Scientist: The surface our nanobody covers is a patch of helices and a short strand on an IS200/IS605 family transposase from Bacteroidota.

The target sequence is: MTHCYTQLNLQIVFAVKYRATLIEDNFKHELYGYMAANINNRSHRCLIINGMPDHIHILLQMHPSESLSSLMQIIKGSSSRWINAKYCRQQNFKWQEGYSAFSYSQSQIPVVIRYIQNQEKHHQKQTFLEEHKTILNKFNIPYDPQG

The starting nanobody is: EVQLVESGGGVVQPGGSLRLSCAASGFTFSYMNMYWYRQAAGIERELIASIFTDGGAYYVKSVKGRFTISRDNSENTMYLQMNSLRAEDTGLYYCAKAKYYILNSPLISVSDIAYWGQGTLVTVSS

A model of the two together, with the target as the first chain:
Amino acid sequence: MTHCYTQLNLQIVFAVKYRATLIEDNFKHELYGYMAANINNRSHRCLIINGMPDHIHILLQMHPSESLSSLMQIIKGSSSRWINAKYCRQQNFKWQEGYSAFSYSQSQIPVVIRYIQNQEKHHQKQTFLEEHKTILNKFNIPYDPQG
Amino acid sequence: EVQLVESGGGVVQPGGSLRLSCAASGFTFSYMNMYWYRQAAGIERELIASIFTDGGAYYVKSVKGRFTISRDNSENTMYLQMNSLRAEDTGLYYCAKAKYYILNSPLISVSDIAYWGQGTLVTVSS
Repeated sequence: MTHCYTQLNLQIVFAVKYRATLIEDNFKHELYGYMAANINNRSHRCLIINGMPDHIHILLQMHPSESLSSLMQIIKGSSSRWINAKYCRQQNFKWQEGYSAFSYSQSQIPVVIRYIQNQEKHHQKQTFLEEHKTILNKFNIPYDPQG
Repeated sequence: EVQLVESGGGVVQPGGSLRLSCAASGFTFSYMNMYWYRQAAGIERELIASIFTDGGAYYVKSVKGRFTISRDNSENTMYLQMNSLRAEDTGLYYCAKAKYYILNSPLISVSDIAYWGQGTLVTVSS
């Protein structure tokens, strides 16, 4: 069909609403698998998902057949419904509105994978807000303290 | 609660075969890559085989061609068929589940493992 030659590597970061620590060990690895399946079923290629109880990091190779906003609406919408149906009977789980996305060259991917692998270690001394501000600064993106 | 239970270990002669099983519960097994590790006396646990959600497999050099990893998602069970066993295959065999999702990557570091089984002993005596 089209002759598109693309390599669109993105790290995507988003958090639980109010930075609540609701992503518990008893379901988080299953959640990561569920998200990866949804990403892969839409022609994207999910490379790694990890996170902490209050936020998620996804590294993926994006196929240009849909917008990032469309993909993120599906990932966040389907996963919140899945969490609420299976693990949060009071329907209390919500993602914070919005997300951050950062692009990388292919040569940077091994370093980004290692960073995402080591989330627990990074957060022994660093909160999500500190991490997020640090990444935004590295990409020269103005920080909005309103979130 | 996540549980991983290995079985199928035993004593065999060199050249023999064993089939290990890992029964998994407490999570959706089909969404997860799964791993076999082994531990010989005086050595840290080492990865020997991985099976990915799409059915793809990875083997370390020392077992490639002799061992076959497989999974049955309807039974929440992973298997390791071990053929042509050697004395150096003696050890405790563990099934393992990672801390994160990663595409088609062997998890060489034990620090990346979230849950281990209790292990099943394989003894290859000559």

How do they meet?

Colleague: Numbering sequentially along each chain, the binder's CDR1 loop lies against the target helix carrying His29 and Glu30. Its CDR3 loop runs along the target strand from Arg45 to Asn50, also reaching His29, Gln117 and Glu120. All structures and outcomes here are computed, and only experiments could confirm them.

Scientist: What does Y100F do in CDR3?

Colleague: It scores below the starting design. The binder's Tyr100 rests against target Ile48, Asn50 and Gln117 and hydrogen-bonds to Gln117. Phenylalanine keeps the packing but loses that bond, suggesting that the hydroxyl is useful. A backbone hydrogen bond between binder Thr28 and target Glu30 also disappears.

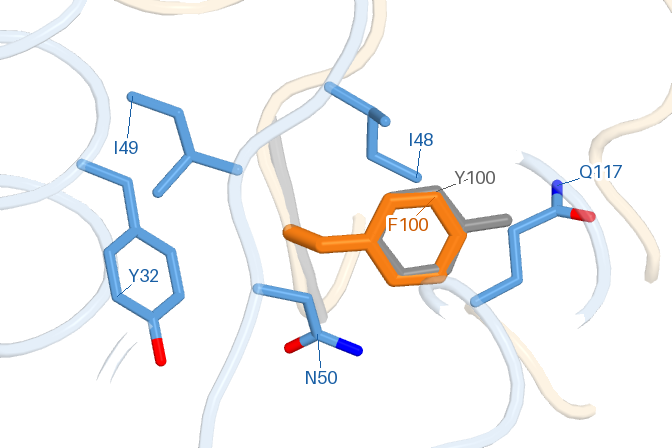
Y100F is shown with the old side chain in gray, the new one in orange, and target residues including Ile48, Asn50 and Gln117 in blue. The close-ups each come from a single predicted structure, whose polar contacts are dashed; the discussion ignores those that don't recur across predictions.

Scientist: And leucine there, Y100L?

Colleague: That falls far below the start. Leucine has neither the ring nor the hydroxyl that tyrosine offers to target Ile48, Asn50 and Gln117. Losing both may be the cause, but the predicted structure is too uncertain to describe new contacts.

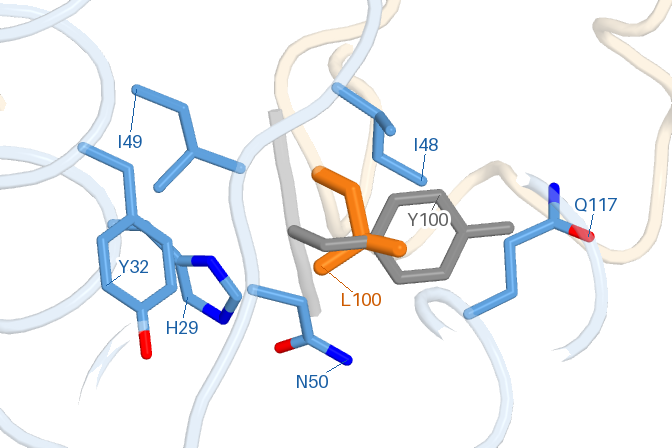
Y100L is shown beside target Ile48, Asn50 and Gln117.

Scientist: What about G56S/I108A?

Colleague: The pair scores above the start and becomes the best design so far. Neither binder position, 56 in CDR2 or 108 in CDR3, touches the target consistently before or after. Elsewhere, binder Tyr31 gains contact with target Ala37, while binder Thr28 and Met32 lose contacts. None of this explains the gain, and neither substitution can be credited alone.

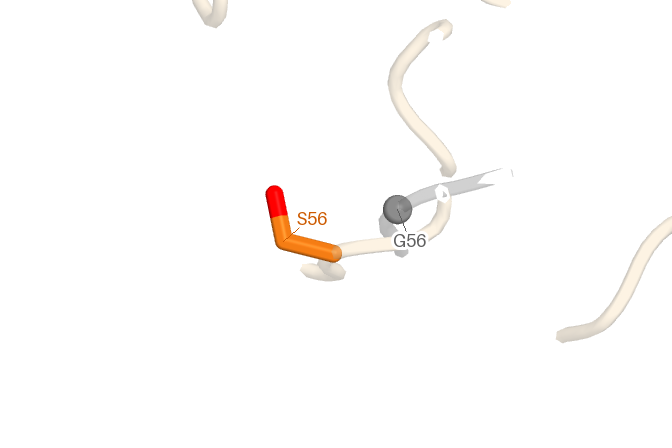
G56S is shown with no target residue near enough to draw.

Scientist: With that pair in place, how does S105R fare?

Colleague: It scores about level with the best design so far, so Ser105 stays. The serine has no stable partner, whereas arginine reaches target Ile113. Around target His29, binder Met32 and Lys99 gain contact and Lys97 loses it. Touching an extra target residue need not improve a design.

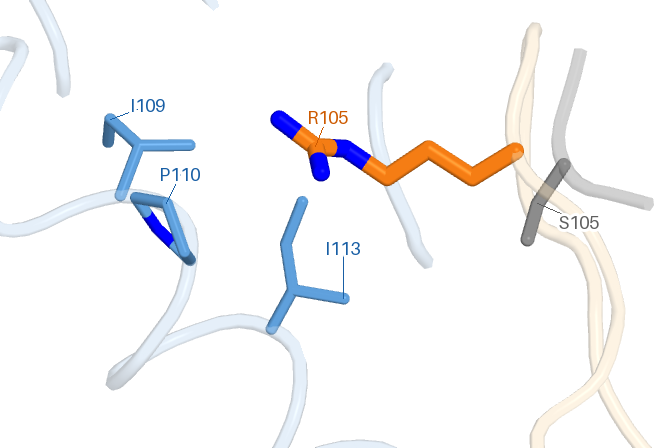
S105R is shown near target Ile109, Pro110 and Ile113.

Scientist: What happens with Y101I?

Colleague: The design drops far below the best so far. Binder Tyr101 fits against target Ala36, Cys46, Ile48 and Ile49, hydrogen-bonds to Asn40, and pairs its backbone with that of Ile49. It thus bridges helix and strand. Isoleucine is probably too short to do the same, though its placement cannot be predicted reliably here.

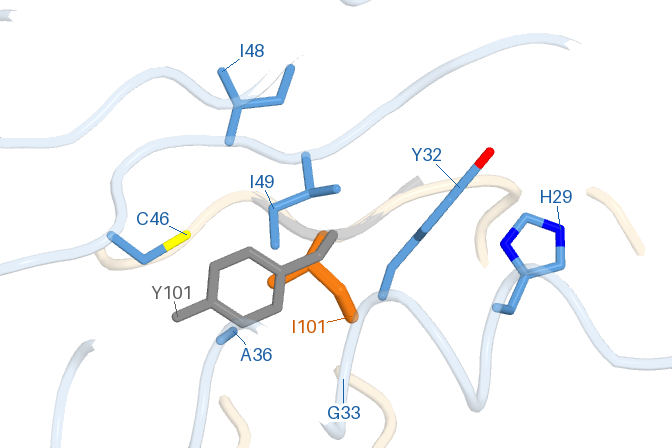
Y101I is shown among target Ala36, Cys46, Ile48 and Ile49.

Scientist: And K97Y?

Colleague: This scores above the best design so far and is carried forward. Binder Lys97 both touches and hydrogen-bonds to target His29; tyrosine keeps only the packing. An aromatic ring may suit the histidine better than a flexible, charged chain. The surroundings shift too: binder Met32 and Ala114 meet His29 as binder Tyr115 leaves it, and binder Tyr31 trades target Ala37 for Trp82.

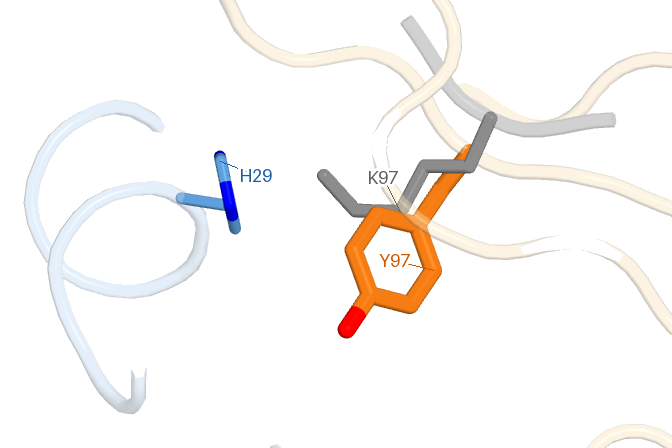
K97Y is shown next to target His29.

Scientist: How does Y101V do on that background?

Colleague: It scores below the best design so far. Valine preserves the backbone hydrogen bond to target Ile49, but touches target Tyr32 in place of the tyrosine's packing against Ala36, Cys46 and Ile49. Backbone pairing apparently cannot make up for a side chain that fills less of this space.

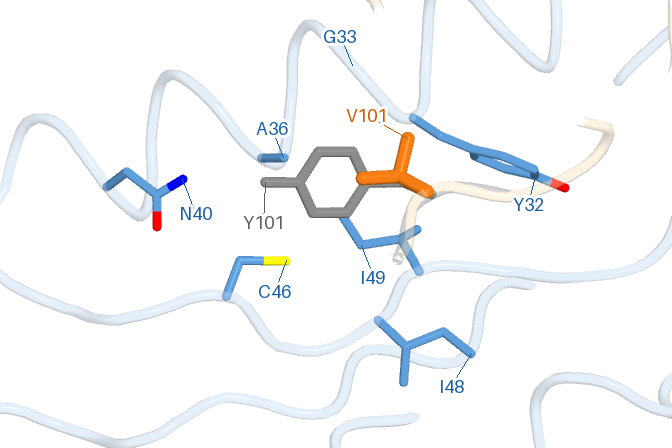
Y101V is shown with target Tyr32, Ala36, Cys46 and Ile49.

Scientist: What if the binder's Tyr97 becomes methionine, Y97M?

Colleague: The two score about the same, and Tyr97 is retained. Methionine also lies against target His29, while binder Tyr115 replaces Ala114 beside that histidine. So a ring seems unnecessary at position 97, and a sizeable uncharged side chain may be what counts.

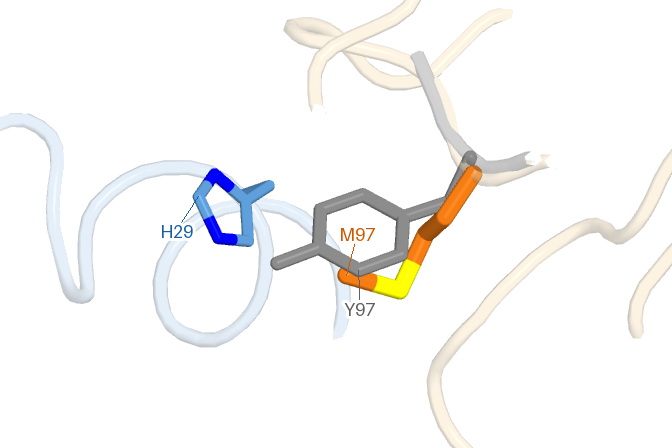
Y97M is shown beside target His29.

Scientist: Over in CDR1, what does F27Y do?

Colleague: It comes out roughly even with the best design so far, which keeps Phe27. The phenylalanine leans on target Glu30, whereas tyrosine only grazes it. That contact seems to contribute little.

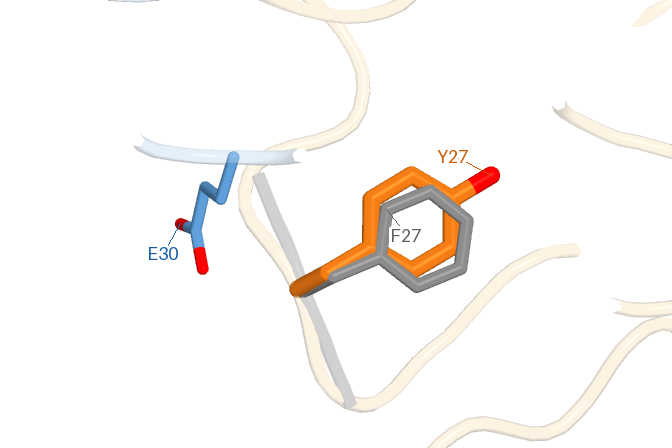
F27Y is shown near target Glu30.

Scientist: And M32N/L103A together?

Colleague: They score far below the best design so far. Binder Met32 sits against target His29, which the shorter, polar asparagine hardly reaches. At binder position 103, alanine keeps the backbone hydrogen bond to target Leu47 and packs there, but gives up leucine's contact with target Arg45. Binder Tyr31 also loses target Trp82. Reduced nonpolar packing is a plausible cause, though either substitution could be responsible.

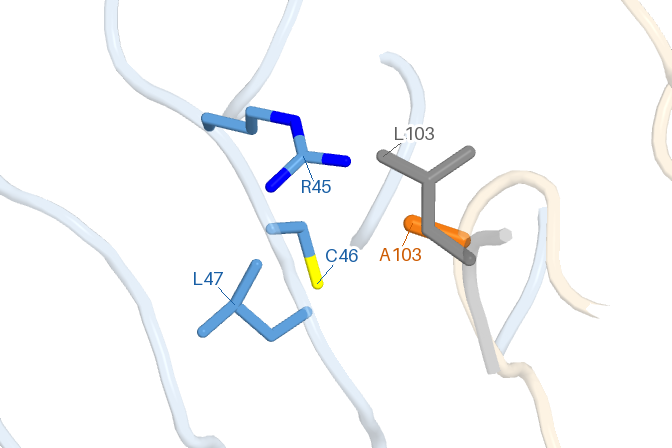
L103A is shown along target Arg45, Cys46 and Leu47.

Scientist: What comes of I102V?

Colleague: There is no appreciable change from the best design so far, and Ile102 stays. Both side chains contact target Ile48, so isoleucine's extra carbon looks dispensable. Binder Pro106 gains a backbone hydrogen bond to target Gln117, with no net benefit.

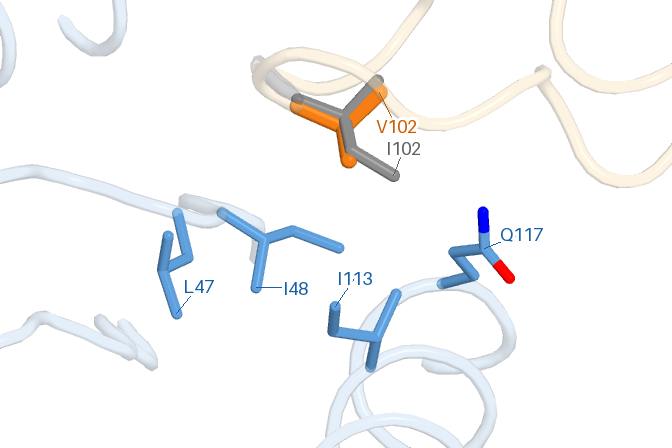
I102V is shown with target Leu47, Ile48, Ile113 and Gln117.

Scientist: How about Y100P?

Colleague: Proline scores far below the best design so far. No dependable arrangement emerges to replace the tyrosine's contacts with target Ile48, Asn50 and Gln117. Proline removes the aromatic ring and hydroxyl, and it may also distort the backbone just before binder Tyr101 pairs with the target strand.

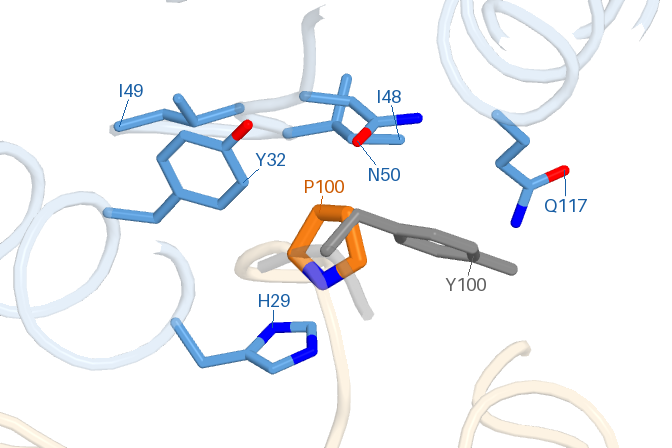
Y100P is shown beside target Ile48, Ile49, Asn50 and Gln117.

Scientist: What does A98G do?

Colleague: It scores above the best design so far and takes its place. Alanine and glycine both merely brush target His29, but neighbouring contacts grow: binder Tyr101 adds target Tyr32, and binder Leu103 adds target Cys46 and Leu47. Glycine's small size or backbone freedom may let CDR3 settle more closely along the strand.

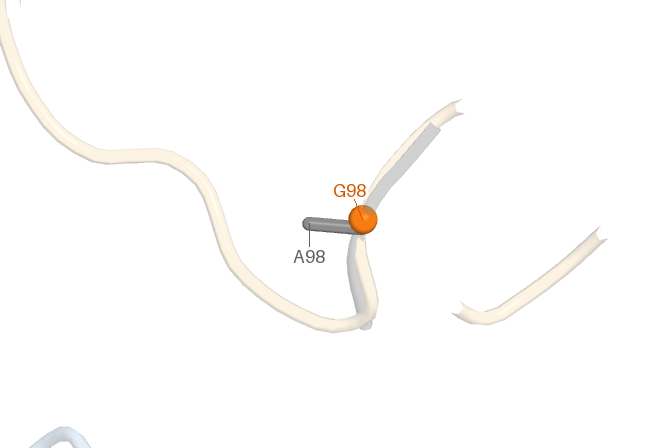
A98G is shown with no target residue close enough to appear.

Scientist: With Gly98 in the binder, how does Y101I fare?

Colleague: It lands far below the best design so far. Isoleucine keeps the backbone bond to target Ile49 and touches target Tyr32 and Gly33. Gone are the tyrosine's hydrogen bond to target Asn40 and its packing against Ala36, Cys46, Ile48 and Ile49. Binder Leu103 also loses packing against target Cys46 and Leu47, so the tyrosine may help seat the adjoining loop.

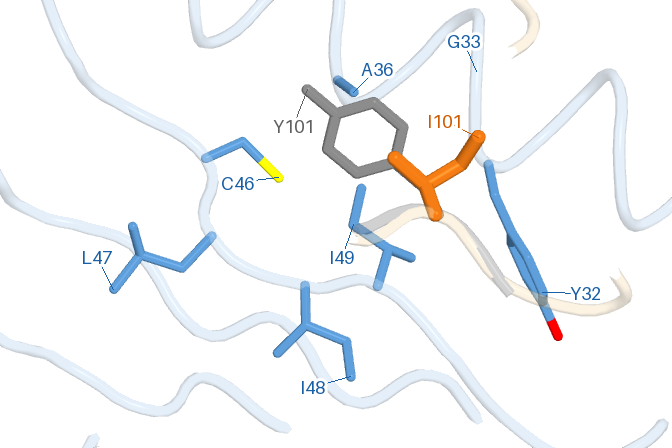
Y101I is shown among target Tyr32, Gly33, Ala36, Cys46 and Ile49.

Scientist: And Y31R/A108D?

Colleague: That combination scores far below the best design so far. Binder Tyr31 covers target Glu30, Gly33 and Tyr34; arginine keeps the latter two but loses Glu30, despite their opposite charges. Binder Ala108 skims target Gln117, while aspartate finds no consistent partner. The hydrogen bond from binder Thr28 to target Lys86 also goes. A flat ring may suit this helix face better, but the two substitutions' effects cannot be separated.

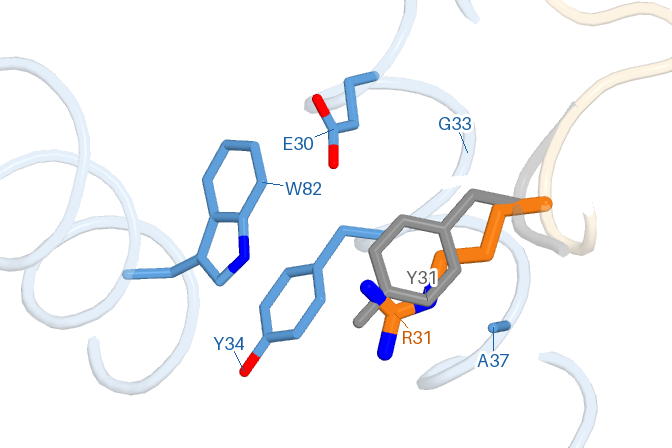
Y31R is shown against target Glu30, Gly33 and Tyr34.

Scientist: What about M32N/G98Q?

Colleague: Far below the best design so far is where it scores. Asparagine again gives up most of methionine's contact with target His29, and glutamine, like glycine, scarcely reaches that histidine. Binder Thr28 and Tyr101 lose their hydrogen bonds to target Lys86 and Asn40 respectively, and a few new contacts elsewhere do not compensate. Both designs containing M32N fare badly, which casts suspicion on it, but neither tests it alone.

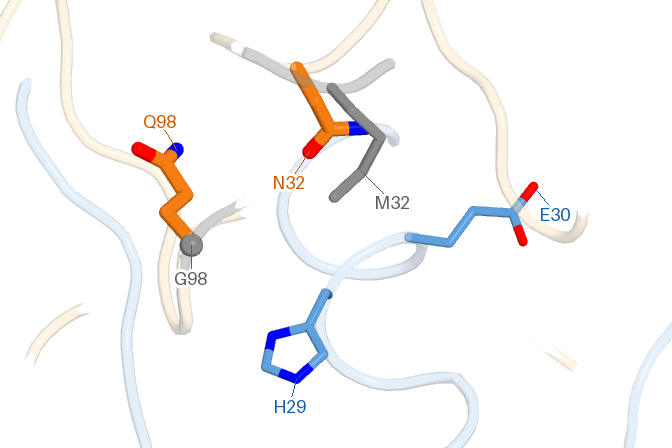
M32N/G98Q is shown near target His29 and Glu30.

Scientist: Which design is best overall?

Colleague: The one carrying G56S/K97Y/A98G/I108A. It scores far above the start, and its interface is predicted with confidence.

Its sequence is: EVQLVESGGGVVQPGGSLRLSCAASGFTFSYMNMYWYRQAAGIERELIASIFTDGSAYYVKSVKGRFTISRDNSENTMYLQMNSLRAEDTGLYYCAYGKYYILNSPLASVSDIAYWGQGTLVTVSS

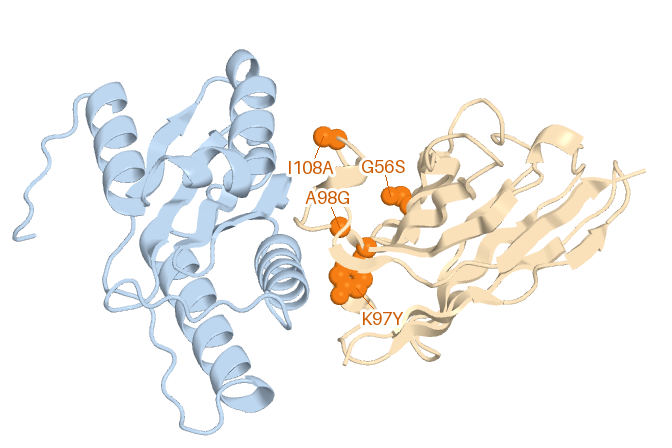
The whole final complex is shown with the target in pale blue, the binder in pale orange, and the side chains that differ from the start as orange spheres.

Scientist: So what does this target want from a binder?

Colleague: The predictions favor a CDR3 that pairs with the target strand, through backbone hydrogen bonds from binder Tyr101 to target Ile49 and from binder Leu103 to target Leu47. The clearest side-chain preferences are for two tyrosines. Binder Tyr100 covers target Ile48 and Asn50 and bonds to Gln117, while binder Tyr101 fills the space between strand and helix and bonds to target Asn40.

Beside target His29, they favor a sizeable uncharged residue at binder position 97, either tyrosine or methionine, followed by glycine at 98. Keeping the binder's aromatic Tyr31 and nonpolar Met32 and Leu103 also looks prudent, although that evidence comes from paired substitutions, as does the support for Ser56 and Ala108. Binder Thr28 hydrogen-bonds to target Glu30 and Lys86, and binder Lys99 forms a salt bridge with target Glu120, but neither is varied here.

Binder positions 27, 102 and 105 tolerate the substitutions tried. For predicted binding, the main things to avoid are removing the hydroxyl or aromatic ring at position 100 and placing a short, branched side chain at 101.